# Mutating a minibinder against an ATP-grasp domain-containing protein

The target is an ATP-grasp domain-containing protein from Hyphomicrobiales.

Target sequence: MTGRAILLADRFRMEYRILKAVSFFFHEIHVVGTGDGAWLKYSRHCSAFHELGKPFANAGDAEAAAIDSYAKDNRISCILPTCGHTTRFLAAYSDRFETPCFPVPAGEAFDLLNNKLTFHQLCRDLDLPVPGTKIFETWSELRAAASTRALTYPFIVKPTNLDGGWGVRRISGPEDLRGRIDYSPILAQDFIPGRDLCVFYLCERGAIVGQVAYTFARHGIRFVRRPNVDALSRFVATHLALDGVIGFDLRERADGQVFFIESNPRFWFRMDVMALAGLDFVRAALMKEALGKGPPDGLELRNRGRLLKAAVLPWRLNWLERRVIRELARDPVLPLLELLGRTKPAAPPLPRDQTVVTVPANVTPY

Starting binder: KKVSYEDLTDKELEAFFREFFAALVERQKNPEKVTFEEGIEKLIELAVKIGKKYAPQFSEEELEQIFRSLIEAILENWE

A model of the two together, with the target as the first chain:
């Protein structure tokens, strides 16, 4: 029942974890991409690497045609994304491929979810809980608003259209306004005290067909169940007729109140661990099967470094941790070369139409 | 003369990691209860044994320095 897959990748950090997750379903995987995606050749799960010559952020009709030809020539049965750029590429070009693609959100839905400002607006339109949010063109305007109490400490500042935690600062009082922010526009959000909550869904034509949630423990993640968040998330999935994998980052107060912070309409780096925990998102999507119940509420999994240290005493590991260590042992080269600084990623491209923040932020919202 | 894991090439590290972790999987079928310090020394002994095969230019004393530094780097870079 296993076929051949193409995995689209220009980088290796998250993409390696996705490669592992895909390898639980496909035994032959061709990585197609460029740049740091070539590091994936060090994985036993990479059967071939095909150089695309252009990053997926800049890929167009010619690259789609090349991938279609490669897929036909190699009898590929599925084309899968990894990061946001590869997901967006499939949203734009999946109709160009004779070979089936892994389900992804439609391009318009992806773009709406992948921008912090438009996601915030969507949540307000659907009456989903979000932090109080304002937008400013300049740092000076933001500081003026703080001095007139139009912003209440503590609050978070961040860019609208850059990935991950880049440029994010927590402003806890007037002393934190002494630095500068060079990017524009600046999104300012109330800080919600409590804990970070991550939820992930598999969607099929607007229906959630599987879910998982976790919070962060002292040294890793802790699986939880949040049916209230699942119910709220169904409004987003239905409204956008979502397909594929989507994650939401939330804040959860001690009283249980939740606030939507960000969406990630693509795969995430823990998909391999989820499969080991019995939640195989790739298999469920491709076989049109329900995602399982997942691990028990409260099960913990240590972060990689803490887990490796704990593995010196292997009888102290829980069943999931043992599985994670076993998978590292089956494919150890790339993760350990990365740990030892033997992988040199290409310099990240400068943000488009944004000033790069060069002053260290003292903000860690998550 | 002082050596460390940084004196190994990427190819030497690749060959070493593949064999070392295969041996660890086999050993974990019957784990022994040891102290943390004893566990570390057993890992170094195994690493030196395998390292002789892939980095024979180093003496046994040098391989011990190399693999002790490797294990320390792995354990210390974890925050």
């Amino acid at each position: 029942m296993t076929g051949r897959a193409i995995l689209l990748a220009d980088r290796f950090r998250m993409e390696y974890r996705i490669l592992k997750a895909v390898s639980f379903f496909f035994h032959e995987i061709h990585v197609v991409g460029t740049g740091d995606g070539a590091w994936l050749k060090y994985s036993r799960h990479c059967s071939a690497f095909h150089e695309l010559g252009k990053p997926f952020a800049n890929a167009g009709d010619a690259e789609a045609a090349a991938i279609d030809s490669y897929a036909k020539d190699n009898r590929i049965s599925c084309i899968l994304p990894t990061c946001g750029h590869t997901t967006r590429f499939l949203a734009a070009y999946s109709d160009r491929f004779e070979t089936p693609c892994f389900p992804v959100p439609a391009g318009e839905a992806f773009d709406l979810l992948n921008n912090k400002l438009t996601f915030h607006q969507l949540c307000r339109d659907l009456d989903l809980p979000v932090p109080g949010t304002k937008i400013f063109e300049t740092w000076s305007e933001l500081r003026a608003a703080a001095s007139t109490r139009a912003l209440t400490y503590p609050f978070i500042v961040k860019p609208t259209n850059l990935d991950g935690g880049w440029g994010v600062r927590r402003i806890s009082g007037p002393e934190d306004l002494r630095g500068r922010i060079d990017y524009s526009p600046i999104l300012a959000q109330d800080f919600i005290p409590g804990r970070d909550l991550c939820v992930f869904y598999l969607c099929e034509r607007g229906a959630i067909v599987g879910q998982v949630a976790y919070t962060f423990a002292r040294h890793g993640i802790r699986f939880v169940r949040r049916p209230n968040v699942d119910a709220l998330s169904r409004f987003v999935a239905t409204h956008l007729a979502l397909d594929g994998v989507i994650g939401f980052d939330l804040r959860e107060r001690a009283d249980g109140q939740v606030f939507f912070i960000e969406s990630n309409p693509r795969f995430w780096f823990r998909m391999d661990v989820m499969a080991l925990a019995g939640l195989d998102f790739v298999r469920a999507a491709l076989m049109k099967e329900a995602l399982g119940k997942g691990p028990p509420d409260g099960l913990e999994l240590r972060n990689r470094g803490r887990l490796l240290k704990a593995a010196v005493l292997p009888w102290r590991l829980n069943w999931l941790e043992r599985r994670v260590i076993r998978e590292l042992a089956r494919d150890p080269v790339l993760p350990l070369l990365e740990l030892l600084g033997r992988t040199k990623p290409a310099a990240p491209p400068l943000p488009r139409d944004q000033t790069v923040v060069t002053v260290p932020a003292n903000v860690t919202p998550y | 003369k002082k050596v460390s894991y940084e004196d190994l090439t990427d190819k030497e590290l690749e060959a070493f990691f593949r064999e070392f972790f295969a041996a660890l999987v086999e050993r974990q079928k019957n784990p022994e209860k040891v102290t943390f310090e004893e566990g570390i020394e057993k890992l170094i002994e195994l690493a030196v044994k395998i390292g002789k095969k892939y980095a024979p230019q180093f003496s046994e004393e040098e391989l011990e320095q190399i693999f002790r530094s490797l294990i320390e780097a792995i354990l210390e870079n974890w925050e």

Every structure here is a model, and every outcome is a prediction from the modeled interface, not a measurement.

## 1. Leucine 75 to phenylalanine

The first mutant changes leucine 75 to phenylalanine in the binder's third helix, where the leucine rests against target Lys309. Computed binding goes up sharply, and this mutant becomes the reference.

The ring keeps Lys309 and also reaches target Leu308 and Val312, probably covering a hydrophobic patch that leucine cannot span. Nearby, binder Glu76 gains a salt bridge to target Arg306, and binder Trp78 picks up target Leu328, although a few contacts elsewhere disappear.

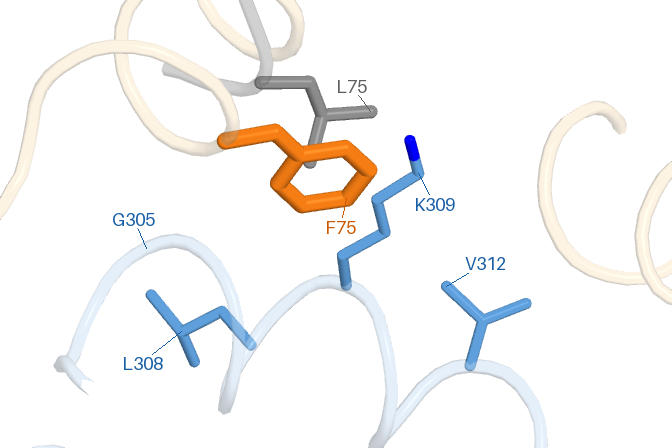
Leucine 75 to phenylalanine beside target Gly305, Leu308, Lys309 and Val312, with the old side chain gray, the new one orange and target residues blue. Only one of the repeated predictions is pictured each time, with dashes for its possible hydrogen bonds; the description keeps to bonds found in a majority of the models.

## 2. Leucine 13 to tyrosine

In the binder's first helix, we have leucine 13 to tyrosine. The leucine lies against target Leu337 and Leu340. By the model, this mutant is much less likely to bind, so the reference stands.

Tyrosine keeps Leu340 and touches target Arg342, but gives up Leu337. A compact aliphatic side chain seems to fit between these two leucines better than a long ring with a polar tip.

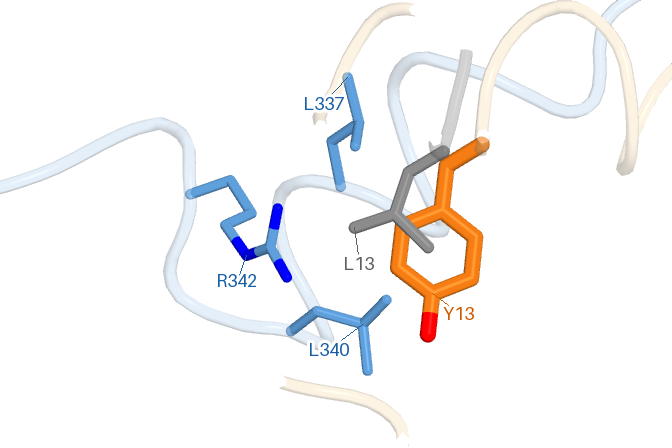
Leucine 13 to tyrosine, with target Leu337, Leu340 and Arg342.

## 3. Aspartate 10 to glycine, phenylalanine 75 to arginine

This mutant combines aspartate 10 to glycine with phenylalanine 75 to arginine. Binder Asp10, in the first helix, forms a salt bridge with target Arg342, while Phe75 covers target Leu308, Lys309 and Val312. The pair is computed to be strongly unfavorable and is dropped.

The model cannot place this binder reliably, so there are no new contacts to read. Glycine cannot make the salt bridge, and arginine would bring positive charge to a greasy patch beside Lys309. Either could be responsible.

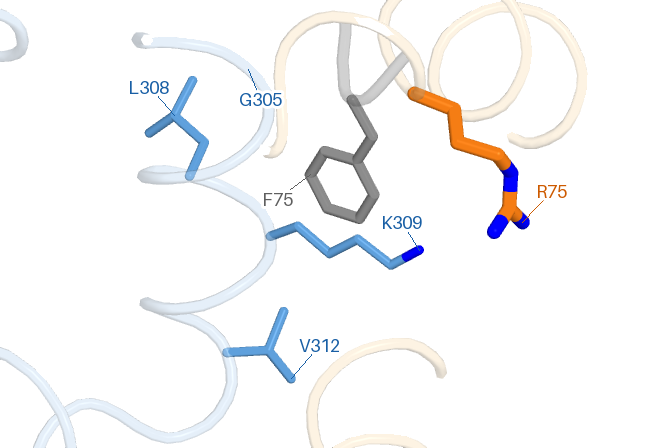
Phenylalanine 75 to arginine, with the mutant superimposed on the earlier pose beside target Gly305, Leu308, Lys309 and Val312.

## 4. Arginine 18 to tyrosine, phenylalanine 36 to tyrosine

Next come arginine 18 to tyrosine in the first helix and phenylalanine 36 to tyrosine in the second. The arginine touches target Val333, and the phenylalanine meets target Lys309, Val312 and Leu313. The mutant is more likely to bind, by the model, and both mutations enter the reference.

Binder Tyr18 keeps Val333 and adds target Pro332, while Tyr36 has the same partners as before. Aromatic rings often sit well against proline, which makes position 18 a plausible source of the gain, but neither mutation is tested alone.

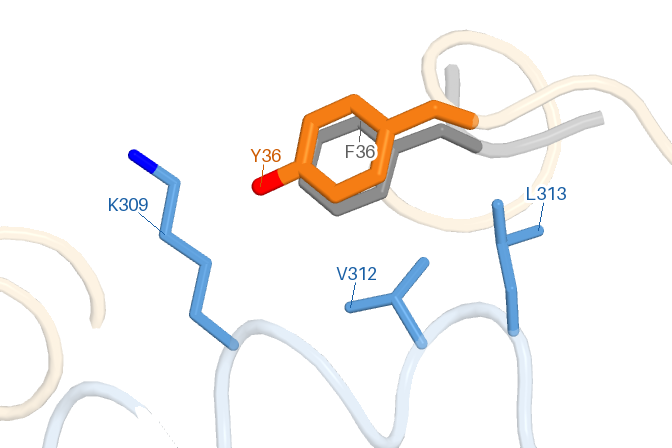
Phenylalanine 36 to tyrosine, with target Lys309, Val312 and Leu313.

## 5. Phenylalanine 75 to methionine

Here the only mutation is phenylalanine 75 to methionine, replacing the ring that lies across target Leu308, Lys309 and Val312. Computed binding goes down steeply, and the reference keeps its phenylalanine.

Methionine holds Lys309 and Val312 but misses Leu308, as the original leucine did. The salt bridge from binder Glu76 to target Arg306 also goes. Hydrophobicity alone is apparently not enough here, and the breadth and rigidity of the ring probably matter.

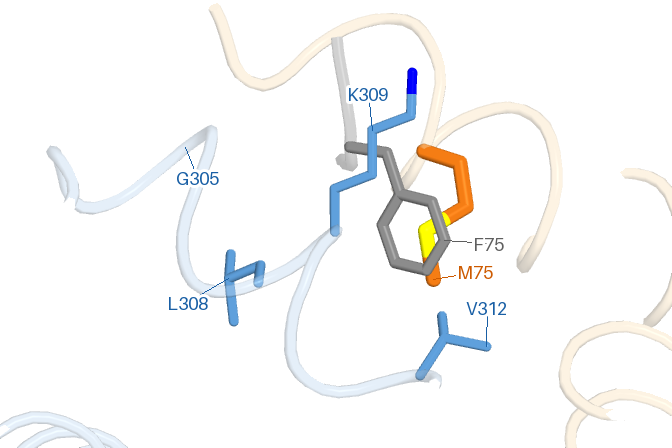
Phenylalanine 75 to methionine, with target Gly305, Leu308, Lys309 and Val312.

## 6. Phenylalanine 17 to methionine, glutamate 32 to tyrosine

This mutant carries phenylalanine 17 to methionine and glutamate 32 to tyrosine. Binder Phe17, in the first helix, contacts target Pro332, Leu336 and Leu340, whereas Glu32, in a loop, only grazes target Trp315. The combination is computed to be unfavorable, leaving the reference unchanged.

Met17 retains just Leu336, and Tyr32 is as marginal as the glutamate was. Thinner packing at position 17 is the likelier explanation, though the two mutations are not separated.

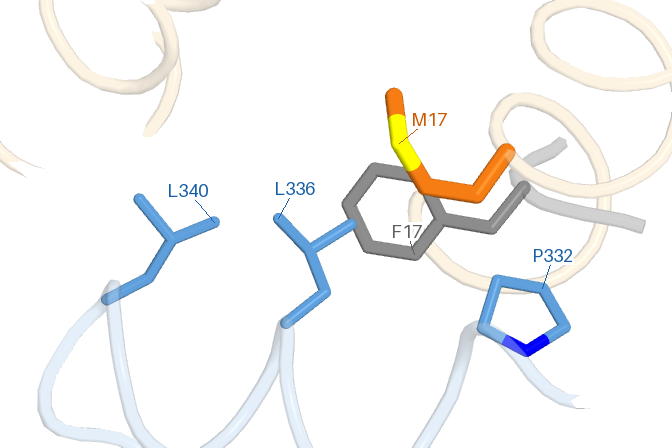
Phenylalanine 17 to methionine, with target Pro332, Leu336 and Leu340.

## 7. Phenylalanine 17 to tryptophan, glutamate 79 to threonine

Now phenylalanine 17 to tryptophan accompanies glutamate 79 to threonine. The phenylalanine spans target Pro332, Leu336 and Leu340, and the glutamate, the binder's last residue, makes a backbone hydrogen bond with the backbone of target Arg304. The model finds the mutant far less likely to bind, and neither mutation is kept.

Trp17 loses Leu340, and Thr79 merely brushes target Asn303 and Arg304. Both replacements at position 17 miss Leu340 and coincide with binder Leu13 leaving target Leu337, suggesting that phenylalanine has the best shape of the three. The lost terminal hydrogen bond may contribute too.

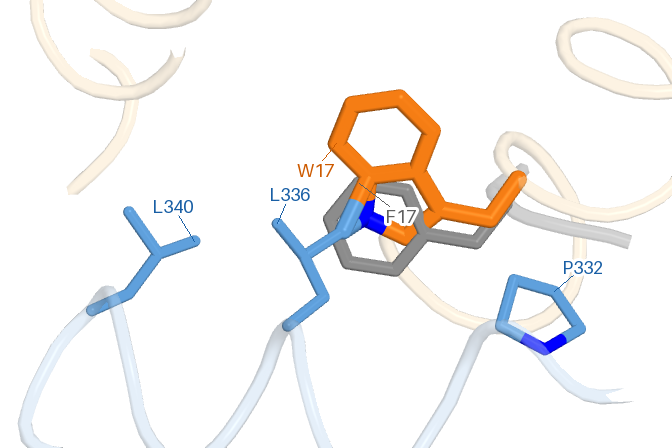
Phenylalanine 17 to tryptophan, with target Pro332, Leu336 and Leu340.

## 8. Tyrosine 36 to glutamate, tryptophan 78 to phenylalanine

The mutations are tyrosine 36 to glutamate and tryptophan 78 to phenylalanine. Binder Tyr36 covers target Lys309, Val312 and Leu313. Trp78, in the binder's tail, nestles among target Arg304, Leu308, Leu328, Pro335, Leu336 and Leu339, with a backbone hydrogen bond to Gly305. Computed binding goes down by a wide margin, so the reference stays.

Glu36 forms a salt bridge with Lys309 but abandons Val312 and Leu313. The smaller Phe78 no longer reaches Leu328, Pro335 or Leu336, and the hydrogen bond is gone. Both sites lose nonpolar contact, which the new charge pair presumably cannot repay.

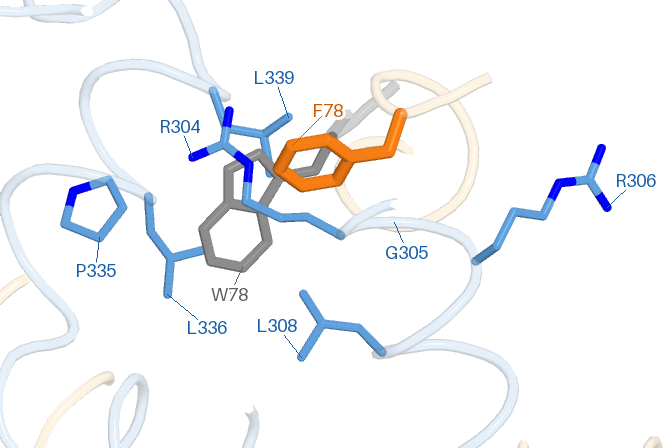
Tryptophan 78 to phenylalanine, with target Arg304, Gly305, Arg306, Leu308, Pro335, Leu336 and Leu339.

## 9. Leucine 8 to glutamine, leucine 70 to arginine

This mutant pairs leucine 8 to glutamine with leucine 70 to arginine. Binder Leu8, in the opening loop, hydrogen-bonds through its backbone to target Arg342, and Leu70, in the third helix, leans on target Leu340. Together the mutations are computed to be highly unfavorable, and they are discarded.

Gln8 has no persistent partner, Arg70 hardly reaches Leu340, and binder Leu13 loses both of its target leucines. Two polar substitutions may loosen this whole hydrophobic corner, with their separate shares unknown.

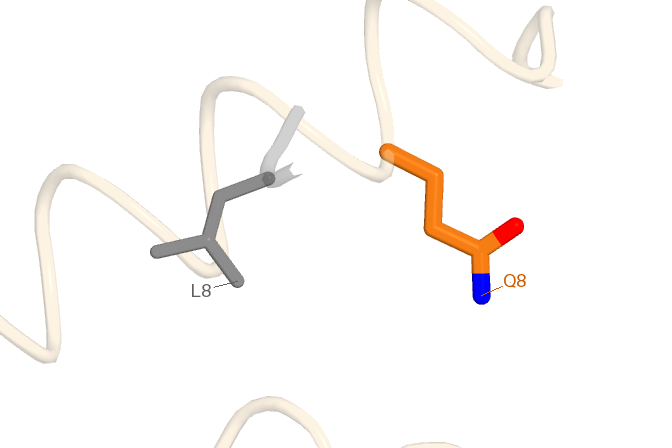
Leucine 8 to glutamine, with the old binder superimposed on the new pose and no target residue near enough to draw.

## 10. Threonine 35 to valine, phenylalanine 75 to aspartate

Threonine 35 to valine comes together with phenylalanine 75 to aspartate. The threonine, in a binder loop, skims target Leu313, while the phenylalanine sits over target Leu308, Lys309 and Val312. By the model, the mutant is much less likely to bind, and the reference holds.

No dependable binding mode emerges. Aspartate might be expected to pair with Lys309, but it is short and charged and cannot cover the hydrophobic neighbors. That makes it the main suspect, although the valine is not ruled out.

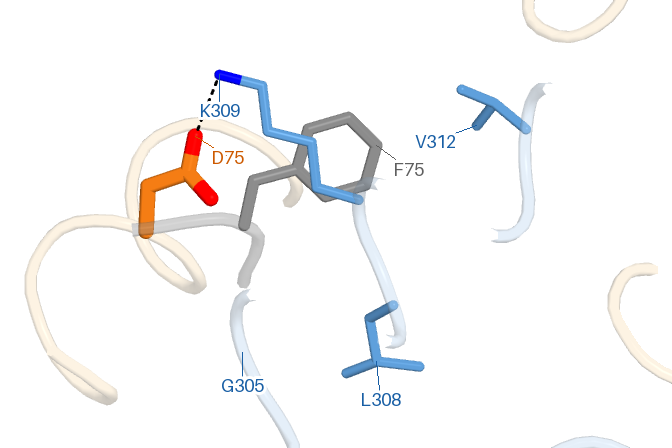
Phenylalanine 75 to aspartate, with target Gly305, Leu308, Lys309 and Val312.

## 11. Phenylalanine 21 to valine, isoleucine 74 to methionine

Here we have phenylalanine 21 to valine in the first helix and isoleucine 74 to methionine in the third. The ring touches target Leu308, Ala329, Pro332 and Leu336, and the isoleucine touches target Leu336 and Leu339. Computed binding goes down markedly, so neither is carried forward.

Val21 reaches only target Leu328 and Ala329, and Met74 makes only glancing contacts. Both leave Leu336, plausibly opening a gap in the middle of the interface.

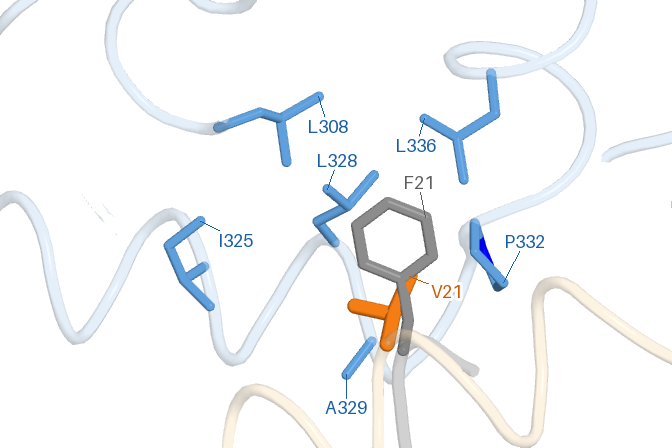
Phenylalanine 21 to valine, with target Leu308, Ile325, Leu328, Ala329, Pro332 and Leu336.

## 12. Glutamine 28 to isoleucine, alanine 73 to phenylalanine

This mutant has glutamine 28 to isoleucine in the first helix and alanine 73 to phenylalanine in the third. The glutamine lightly touches target Ala311, Pro314, Leu317 and Ile325, and the alanine just reaches target Leu339 and Leu340. The pair is computed to be favorable, and the mutant becomes the reference.

Ile28 settles against Pro314, Leu317 and Ile325, while Phe73 lies on both Leu339 and Leu340. Binder Ile74 gives up Leu339. Each mutation turns a loose approach into hydrophobic packing, so either or both could explain the gain.

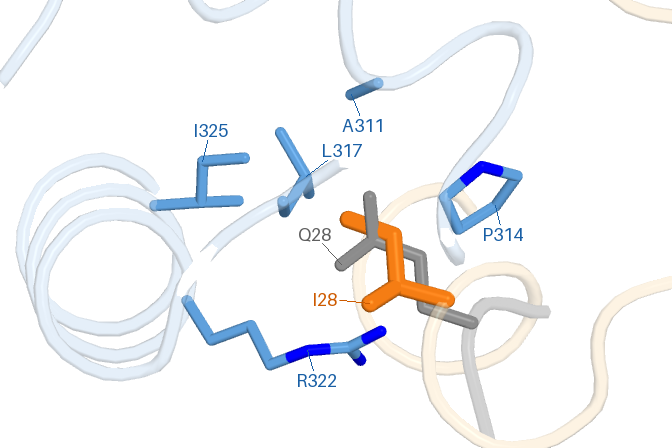
Glutamine 28 to isoleucine, with target Ala311, Pro314, Leu317, Arg322 and Ile325.

## 13. Lysine 29 to glutamate, glutamate 76 to aspartate

The mutations are lysine 29 to glutamate and glutamate 76 to aspartate. Binder Lys29, in the first helix, has no lasting target contact, while Glu76, in the third, forms salt bridges with target Arg306 and Lys309. Computed binding is essentially unchanged, and the reference is retained.

Glu29 gains a salt bridge to target Arg326, while the shorter Asp76 keeps Arg306 and loses Lys309. The two effects may cancel, or each may simply be small.

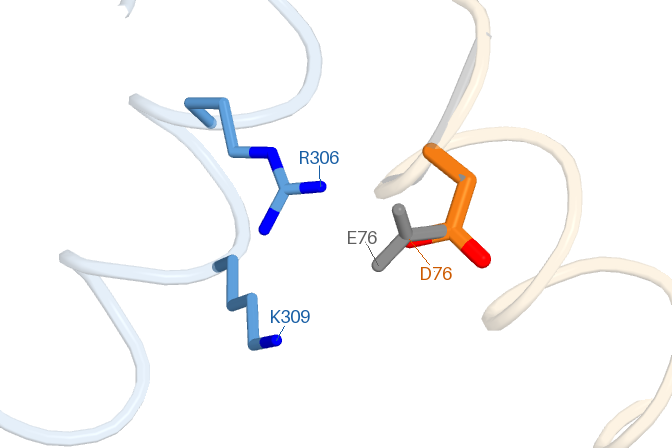
Glutamate 76 to aspartate, with target Arg306 and Lys309.

## What the target wants

The best design is mutant 12, which carries Tyr18, Ile28, Tyr36, Phe73 and Phe75. Its interface is confidently modeled, and it is predicted to be far more likely to bind than the starting design.

Final binder: KKVSYEDLTDKELEAFFYEFFAALVERIKNPEKVTYEEGIEKLIELAVKIGKKYAPQFSEEELEQIFRSLIEFIFENWE

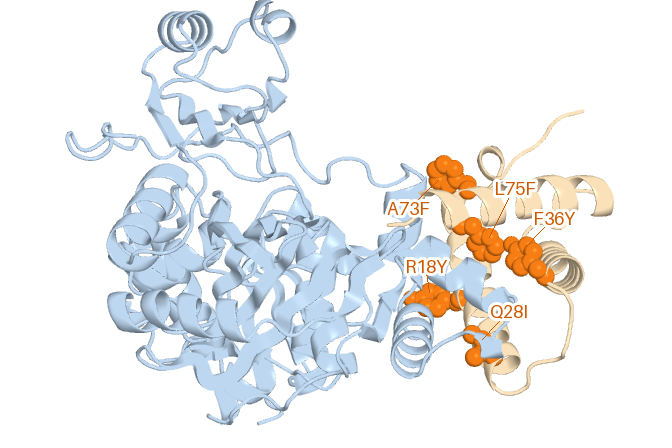
The final complex, with the target pale blue, the binder pale orange and side chains that differ from the start as orange spheres.

The predictions favor close hydrophobic coverage of the target's helical surface from Leu308 to Leu340. The clearest preferences, from single mutations, are binder Phe75 over target Leu308, Lys309 and Val312, and binder Leu13 against target Leu337 and Leu340.

Paired mutations suggest keeping binder Phe17, Phe21, Ile74 and Trp78 around target Leu336, Leu70 on target Leu340, and an aromatic ring at binder position 36. They also support extending the packing with binder Tyr18, Ile28 and Phe73. At the rim, binder Asp10 and Glu76 complement the target's basic residues, and the binder's backbone makes hydrogen bonds near both termini.

The model disfavors mutants that put charge on the hydrophobic patches, shrink the central rings, or enlarge side chains that already fit. Neither mutant that gains a salt bridge through a new glutamate improves computed binding.